# Editing a minibinder against a bacterial carbonic anhydrase

Let us begin with a leucine. It sits on a helix of our target, a bacterial carbonic anhydrase, in a short hydrophobic strip bordered by glutamates and lysines. The design we will follow was a 79-residue minibinder that laid two helices across this surface. Every structure and every effect on binding was predicted by computer, and none was measured.

Here is the target: MNKHNCQNIVFHCIDFRLINETNDFIKNNYGECDIVSVAGSSKEIADGNNYLLKQIEISHNLHHSVKVILIHHSDCGAYKASYQFNNSKEEKDKQVEDMLKTELIIKEKFPDMTVEKVWAELEEDNVIFSKI

And here is the starting design: NQHHSHEREVRRLMRAMMEMARSLMRFFMKRRKARKKGNKAEAEEEEESEFRMFMRIILFMIERLRKKLEKMRAAAQQQ

In silico complex, binder last:
Amino acid sequence: MNKHNCQNIVFHCIDFRLINETNDFIKNNYGECDIVSVAGSSKEIADGNNYLLKQIEISHNLHHSVKVILIHHSDCGAYKASYQFNNSKEEKDKQVEDMLKTELIIKEKFPDMTVEKVWAELEEDNVIFSKI
Amino acid sequence: NQHHSHEREVRRLMRAMMEMARSLMRFFMKRRKARKKGNKAEAEEEEESEFRMFMRIILFMIERLRKKLEKMRAAAQQQ
């Protein structure tokens, strides 16, 4: 019973440059989580993808998770493939917008869950995580 | 019953919209406070950009509500 429970489900991007830092951040802040690694993180949920919502449903119903963690990162290939940005601020603004849209969608479908939004800024020798 | 199912969906969306409105206000107010004085031109540009994002989220919520109300109306006409 307790071995089938986890508090959190996390969405993060597949980007290999951040995987070790992202795993450390998740472990240190949230412990054991269901993990969904997908290009652009919650981008596809914001775009209307129901398959990714199904992952939340499975986590909530079978593992009794109560929180969704959305982790997006700067310099994201999935976003740059989909949009033309003039600078990094425009990209970040679009990604933040998508996290907010995703939060609405999640709260609508799973009213008993909460959503946290995290930004991972990729710098020269470091990844800086901050809550949005 | 499809009509009652759609009614529950609308109520859930309305609740989520109210919660999101509070979350958005907190989100933007926190960013305004952090932005203080100093660089006036950058502050104005960022505030304008945040207002546009806020409006796009509001329109997104309204469109979702419109679609659900349309489905509920259609279901009521079948019952």
């Amino acid at each position: 019973m307790n071995k089938h429970n986890c508090q959190n489900i996390v969405f993060h991007c597949i980007d290999f440059r951040l995987i070790n830092e992202t795993n450390d951040f998740i472990k240190n802040n949230y412990g054991e989580c269901d993990i969904v690694s997908v290009a652009g993180s919650s981008k596809e949920i914001a775009d209307g993808n129901n398959y990714l919502l199904k992952q939340i449903e499975i986590s909530h119903n079978l593992h009794h998770s109560v929180k969704v963690i959305l982790i997006h990162h700067s310099d994201c290939g999935a976003y740059k493939a989909s949009y033309q940005f003039n600078n990094s601020k425009e990209e970040k603004d679009k990604q933040v917008e998508d996290m907010l849209k995703t939060e609405l969608i999640i709260k609508e479908k799973f009213p008993d869950m909460t959503v946290e939004k995290v930004w991972a800024e990729l710098e020269e020798d470091n990844v800086i995580f901050s809550k949005i | 019953n499809q009509h009652h199912s759609h009614e529950r969906e609308v109520r859930r969306l309305m609740r989520a919209m109210m919660e999101m409105a509070r979350s958005l206000m907190r989100f933007f107010m926190k960013r305004r406070k952090a932005r203080k004085k100093g660089n006036k031109a950058e502050a104005e540009e960022e505030e304008e950009s945040e207002f546009r994002m806020f409006m796009r989220i509001i329109l997104f919520m309204i469109e979702r509500l419109r679609k659900k109300l349309e489905k509920m109306r259609a279901a009521a006409q079948q019952q």

That leucine is target L104, and its hydrophobic neighbors include V96, L100 and I105. At each step, a script edited the baseline, meaning the top-ranked design up to that point, and the result was compared with it. All edits were to the binder.

## Step 1: R56M+F60Y

We start on helix 2. Binder R56 formed a salt bridge with target E97, while binder F60 rested against target K101, L104 and I105.

The pair was predicted to impair binding severely, and the baseline stood. No reliable bound arrangement emerged, so there were no new contacts to inspect. Losing a charge pair or pushing a hydroxyl into a greasy patch could each be costly, but this step could not separate the two.

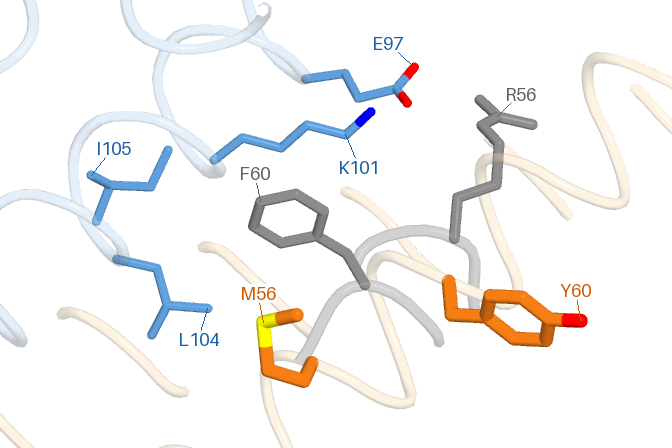
F60Y and R56M beside target E97, K101, L104 and I105, with old side chains in gray, new ones in orange and target residues in blue. Throughout, dashed lines are the polar contacts of just the one model drawn; the text follows the consensus of the predictions, so the two can differ.

## Step 2: M20V

Now cross to helix 1, where binder M20 lay against target L100, E103 and L104.

This single edit was expected to enhance affinity, and it became part of the baseline. Valine reached the same target residues. Nearby, binder M17 now met target L104, while farther along, binder K30 hydrogen-bonded to the backbone of target K131 and binder R31 touched target K89. Perhaps a compact, less flexible side chain let the helix settle more snugly onto the leucines.

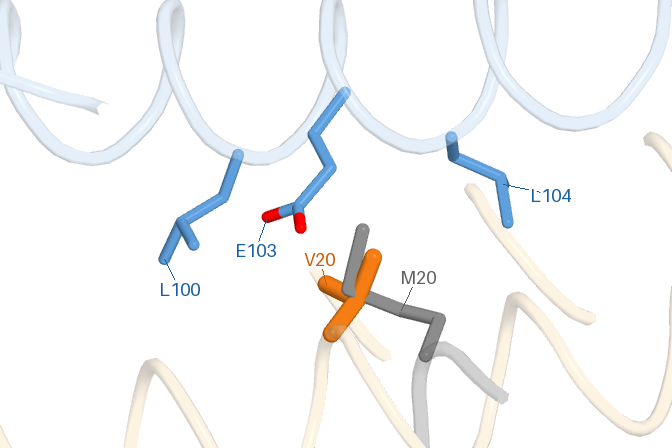
M20V facing target L100, E103 and L104.

## Step 3: R31K+M53A

Binder R31 touched target K89 and paired with D93. Binder M53, on helix 2, covered target D93, V96 and E97.

The combination ranked lower and was dropped. Neither new residue kept a lasting contact, and binder L24 came away from target L100. Both replacements have less reach, which probably loosened this end of the interface, although either might account for most of the loss.

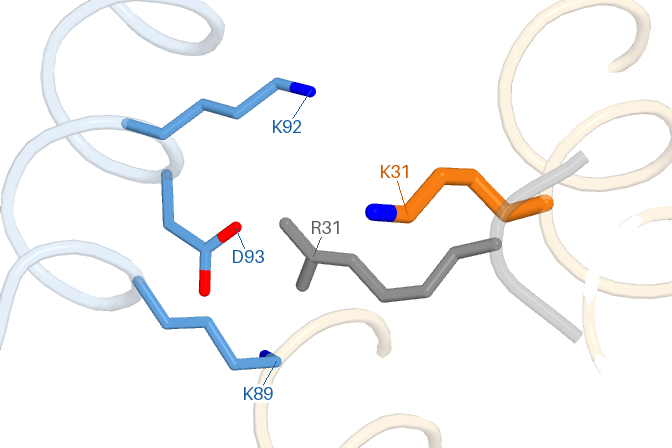
R31K near target K89, K92 and D93.

## Step 4: F27Y

Binder F27 set its ring against target V96 and I132.

Tyrosine was computed to be about neutral, so phenylalanine stayed. The new ring kept those partners, touched target K92 and hydrogen-bonded to D93, while binder R31 left target K89. Notice that an added hydrogen bond need not pay: at an exposed edge, it may simply replace one with water.

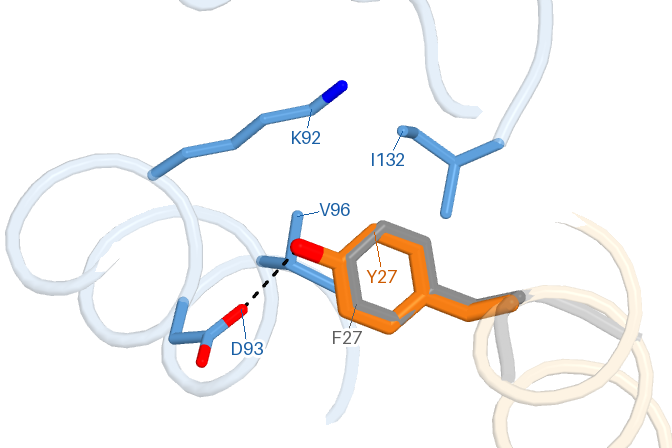
F27Y among target K92, D93, V96 and I132.

## Step 5: E19F+F60R

Binder E19 made a salt bridge with target K107, and binder F60 sat on the patch formed by target K101, L104 and I105.

Predicted affinity fell sharply, and we kept the baseline. The binder adopted a different pose, in which neither new side chain held on to the target. Phenylalanine cannot supply a salt bridge, and arginine would bring positive charge to a hydrophobic patch beside a lysine. Either change could plausibly have displaced the binder.

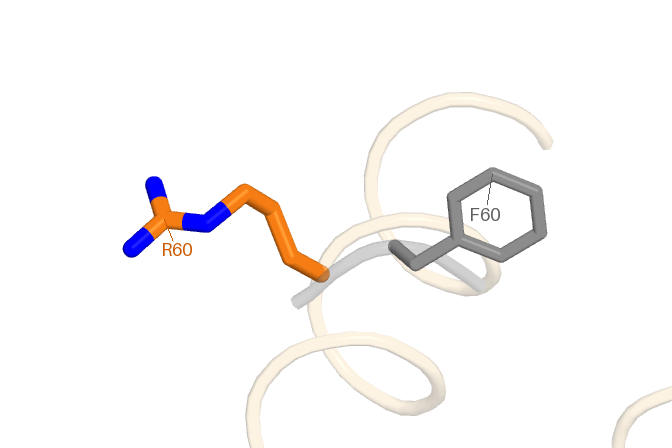
F60R, with the old binder overlaid on the new pose and no target residue near enough to draw.

## Step 6: R12M

At the rim of the site, binder R12 leaned on target P111.

The ranking hardly moved, and the edit was not retained. Methionine leaned on the same proline, and binder R64 picked up a contact with target L104. The proline contact seemed to need only a stretch of nonpolar side chain, which both residues offer.

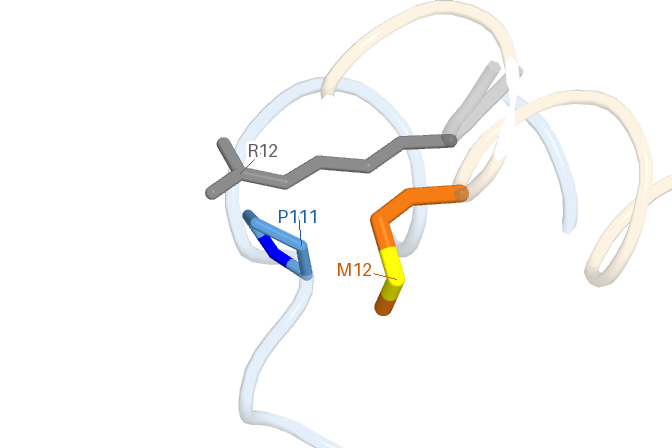
R12M next to target P111.

## Step 7: M17V+F51M

Binder M17 touched target L104, whereas binder F51 had no regular partner on the target.

Together these edits left predicted binding essentially unchanged, and the baseline remained. Valine still reached L104, and position 51 stayed out of the interface. Binder S23 gained a hydrogen bond to target E103, while binder M61 lost touch with L104. A smaller hydrophobic residue apparently sufficed at position 17.

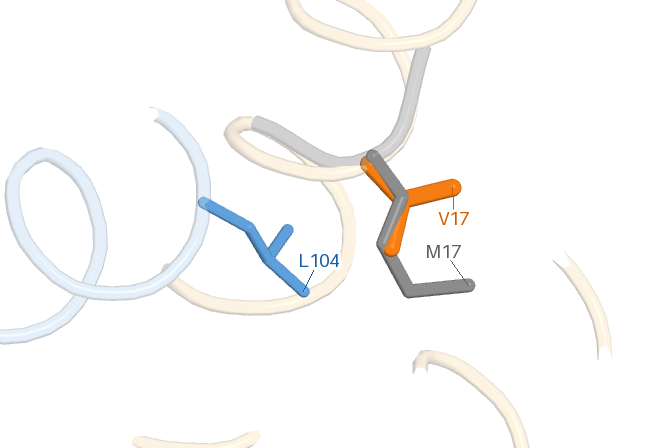
M17V beside target L104.

## Step 8: S23G+R56F

Binder S23 only grazed target L100, E103 and K117. Binder R56 lay along target E97 and formed its salt bridge there.

This design ranked level with the baseline and was set aside. Glycine brushed L100, and phenylalanine rested on E97 without any charge pairing. The salt bridge therefore looked dispensable. Looking back, that casts more suspicion on F60Y in step 1, without proving it responsible.

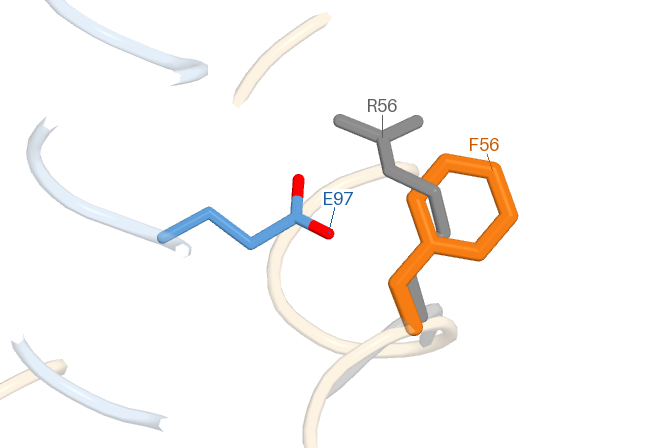
R56F against target E97.

## Step 9: E50N+R56S

Both positions are on helix 2. Binder E50 made no consistent contact with the target, and binder R56 was still paired with target E97.

The pair was predicted to improve binding and joined M20V in the baseline. N50 stayed clear of the target, but S56 hydrogen-bonded to both E97 and K101. Binder I57 gained target K101, and binder S23 bonded to target E103, although binder R31 and E46 let go of target K89.

A serine hydroxyl can both donate and accept hydrogen bonds, so it may suit a spot between an acid and a base. Still, E50N removed a negative charge at the same time, and the credit belongs to the pair.

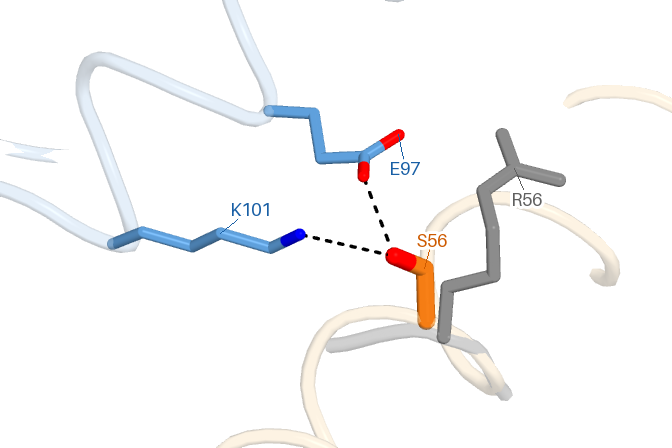
R56S with target E97 and K101.

## Step 10: L24A+M53L

Binder L24 contacted target L100, and binder M53 now lay over target D93 and V96.

No appreciable change in affinity was expected, and neither edit was kept. Alanine still touched L100, while leucine met V96 and E97. The hydrogen bonds from binder K30 to target K131 and from binder S56 to target K101 disappeared. Modest changes in hydrophobic shape seemed tolerable here, and those bonds did not appear essential.

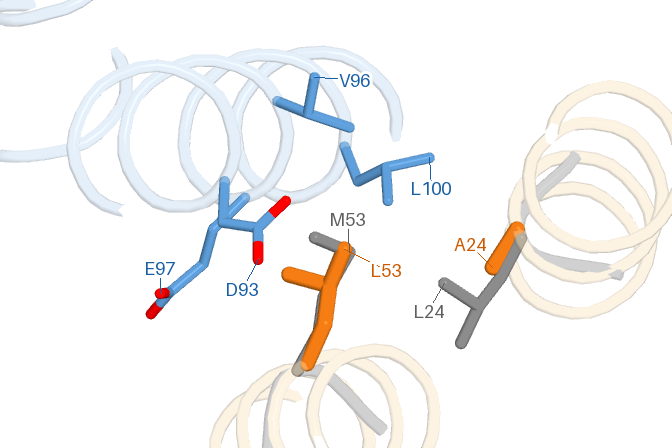
M53L and L24A along target D93, V96, E97 and L100.

## Step 11: E19Q+S23M

These positions lie one turn apart on helix 1. Binder E19 was paired with target K107, and binder S23 was hydrogen-bonded to target E103.

The change was computed to be strongly unfavorable and was discarded. Glutamine lost hold of K107. Methionine spread across target L100, E103 and L104, but binder L13 and M17 left L104, and binder A16 left K107. The bulkier residue may have levered the helix away, or the missing charge may have released it.

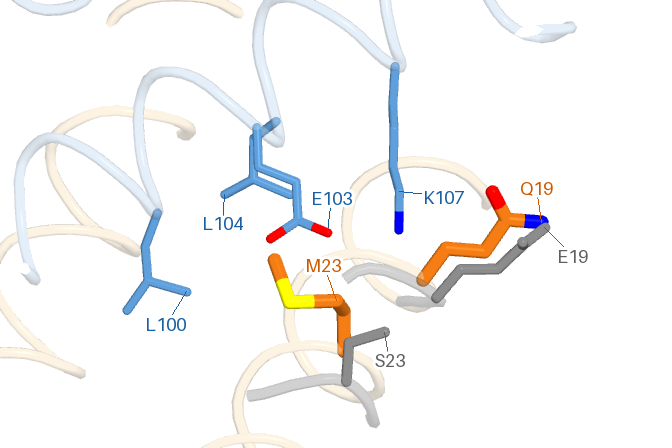
S23M and E19Q near target L100, E103, L104 and K107, with the old binder overlaid on the new pose.

## Step 12: S23Q+F27Y

Here the edits met binder S23, with its hydrogen bond to target E103, and binder F27, with its ring on target V96 and I132.

The computed effect was negligible, so the baseline held. Glutamine merely skimmed L100, E103 and K117, and tyrosine kept the ring's contacts. Position 23 could evidently take a longer polar residue and give up its hydrogen bond, so length alone was unlikely to explain step 11.

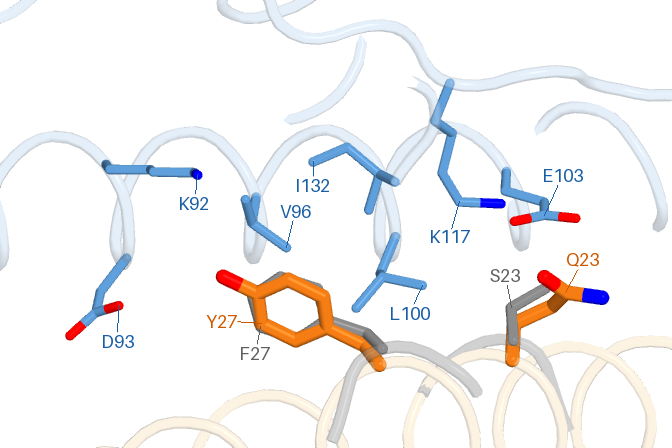
F27Y and S23Q amid target K92, D93, V96, L100, E103, K117 and I132.

## Step 13: L13K

Binder L13 nestled against target L104 and the side chain of E108. You might weigh that leucine contact against a possible salt bridge to the glutamate.

On its own, lysine was expected to reduce affinity greatly, and it was rejected. It found no stable partner, and the pose shifted. Binder R12, A16 and M17 came away from target P111, K107 and L104, respectively. The likely lesson is that L13 anchored this end of helix 1 through hydrophobic contact, which a charged side chain could not replace.

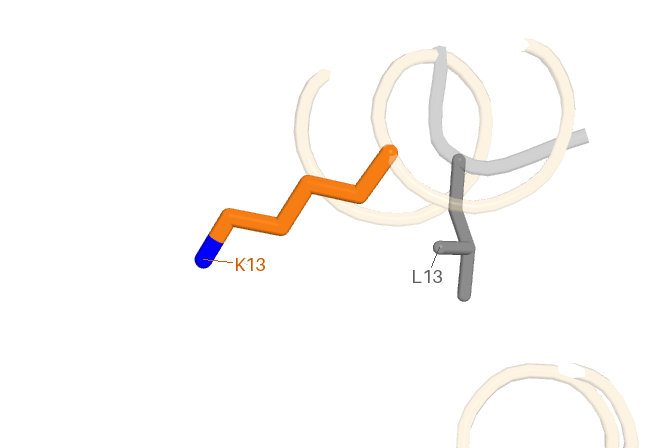
L13K, with the old binder superimposed on the new pose and no target residue within drawing range.

## Step 14: A16Y+V20L

Binder A16 sat close to target K107 and E108, and binder V20 fitted against target L100, E103 and L104.

This variant ranked far lower, leaving the baseline in place. Tyrosine kept only K107, and leucine kept L100 and L104. The salt bridges from binder E19 to target K107 and from binder K68 to target E108 both broke. Enlarging these closely fitted residues probably wedged the surfaces apart, though neither edit was tested alone.

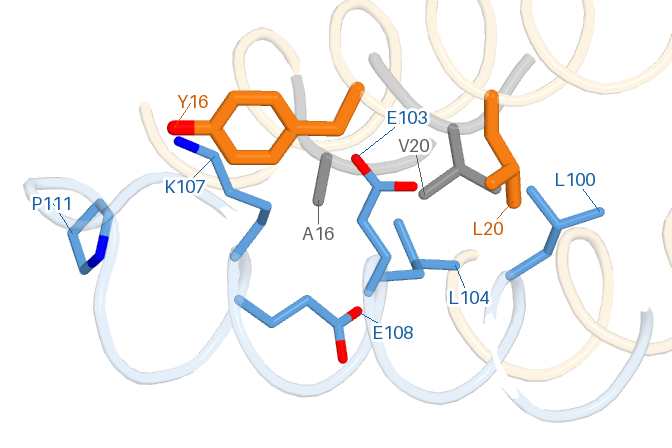
V20L and A16Y facing target L100, E103, L104, K107, E108 and P111.

## Step 15: A21T

Binder A21, on helix 1, had no persistent contact with the target.

Threonine was predicted to leave binding much as it was, and it was not adopted. It also stayed off the target, although binder M61 regained target L104. The position presumably lay too far from the interface for this edit to matter.

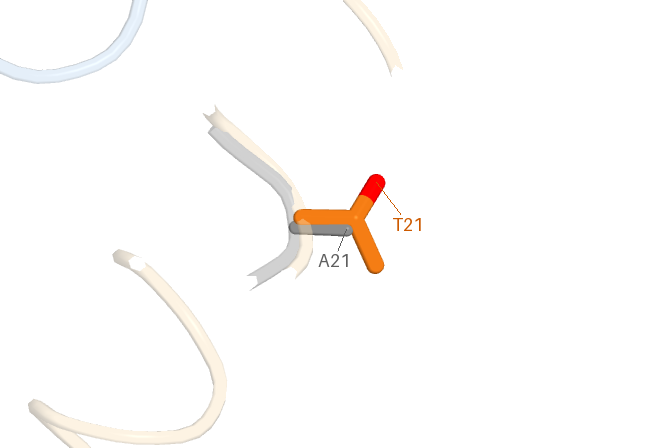
A21T, with no target residue close enough to show.

## Step 16: F27Y

We return to binder F27, still against target V96 and I132, with tyrosine now tried alone on the baseline from step 9.

Once more the ranking was about even, and phenylalanine remained. Tyrosine preserved both contacts, but the hydrogen bond to D93 seen in step 4 did not recur, and binder S56 lost its bond to target K101. The ring appeared to do the work, with or without a hydroxyl.

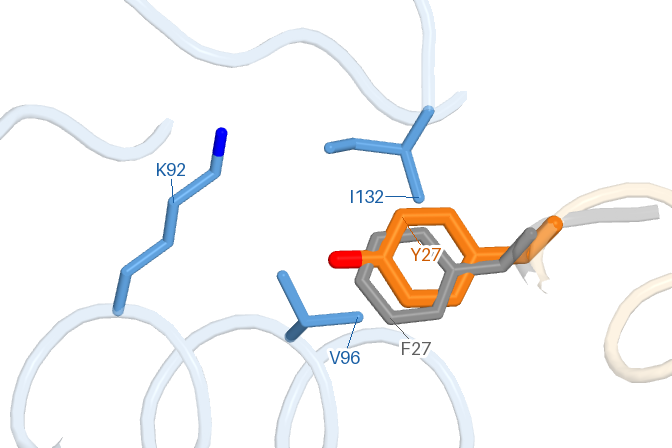
F27Y alongside target K92, V96 and I132.

## Step 17: L13E+F27E

These positions sit at opposite ends of the contact face of helix 1. Binder L13 touched target L104 and E108, and binder F27 touched target V96 and I132.

The glutamates were computed to be unfavorable and were not carried forward. E13 lost L104 and sat close to the like charge of E108, while E27 hardly reached I132. Binder M17 also left target L104, and binder V20 and L24 left target L100. Charging both hydrophobic positions likely weakened the packing between them. The contacts did not explain why the loss was milder than with L13K.

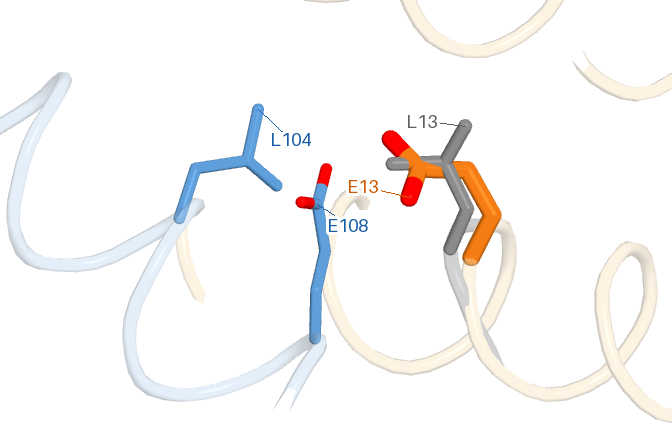
L13E near target L104 and E108.

## Step 18: L13K+E19K

Binder L13 again started against target L104 and E108, and binder E19 started in its salt bridge with target K107.

A large drop in affinity was predicted, and the baseline survived. Neither lysine engaged the target, the pose moved, and binder R12, A16 and M17 lost their partners as in step 13. Placing a lysine opposite K107 might add repulsion, but L13K alone had already produced a similar result.

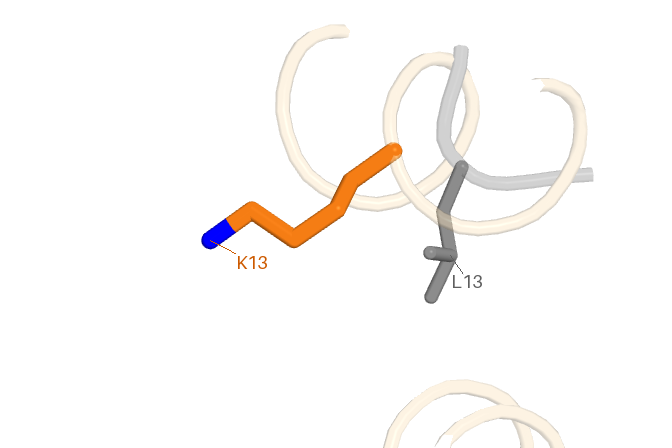
L13K, with the old binder aligned onto the new pose and no target residue near enough to appear.

## What this target wants from a binder

The best design overall came from step 9. It carried M20V+E50N+R56S, ranked far higher than the starting design and had a confidently predicted interface.

Here is its sequence: NQHHSHEREVRRLMRAMMEVARSLMRFFMKRRKARKKGNKAEAEEEEESNFRMFMSIILFMIERLRKKLEKMRAAAQQQ

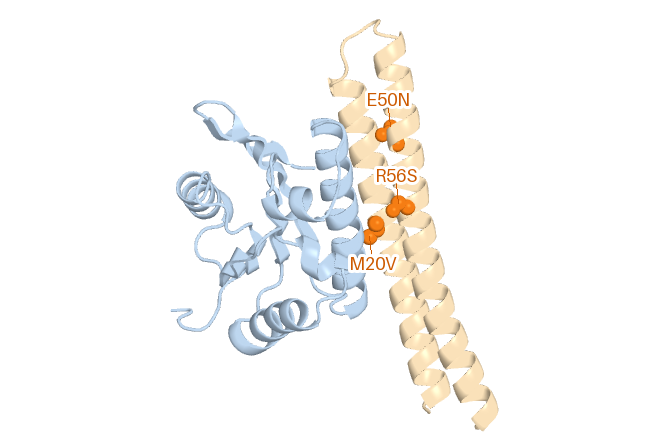
The final complex, with the target in pale blue, the binder in pale orange and the side chains changed from the start as orange spheres.

So what should you take away? The predictions favored hydrophobic cover over target L100 and L104, supplied by binder L13, M17, V20, L24 and F60. The clearest single-edit evidence supported leucine over lysine at position 13 and valine over methionine at position 20. They also favored keeping a small residue at position 16 and phenylalanine at 60, although those positions were only changed alongside others. Toward target V96 and I132, either phenylalanine or tyrosine served at position 27, and methionine or leucine served against V96 at position 53.

Around that core, the preferred design matched the target's charged rim. Binder E19 paired with target K107, binder R31 with target D93, and binder R64 and K68 with target E108. Binder S56, introduced with N50, bridged target E97 and K101. Every variant lacking E19 ranked far lower, but each carried another suspect edit, so keeping that acid is a precaution.

Finally, the predictions argued against charge on the hydrophobic anchors, against enlarging positions 16 and 20 together, and against shortening 31 and 53 together. Extra contacts were no guarantee of a higher rank, and the favored designs kept helix 1 seated closely along the target's leucines.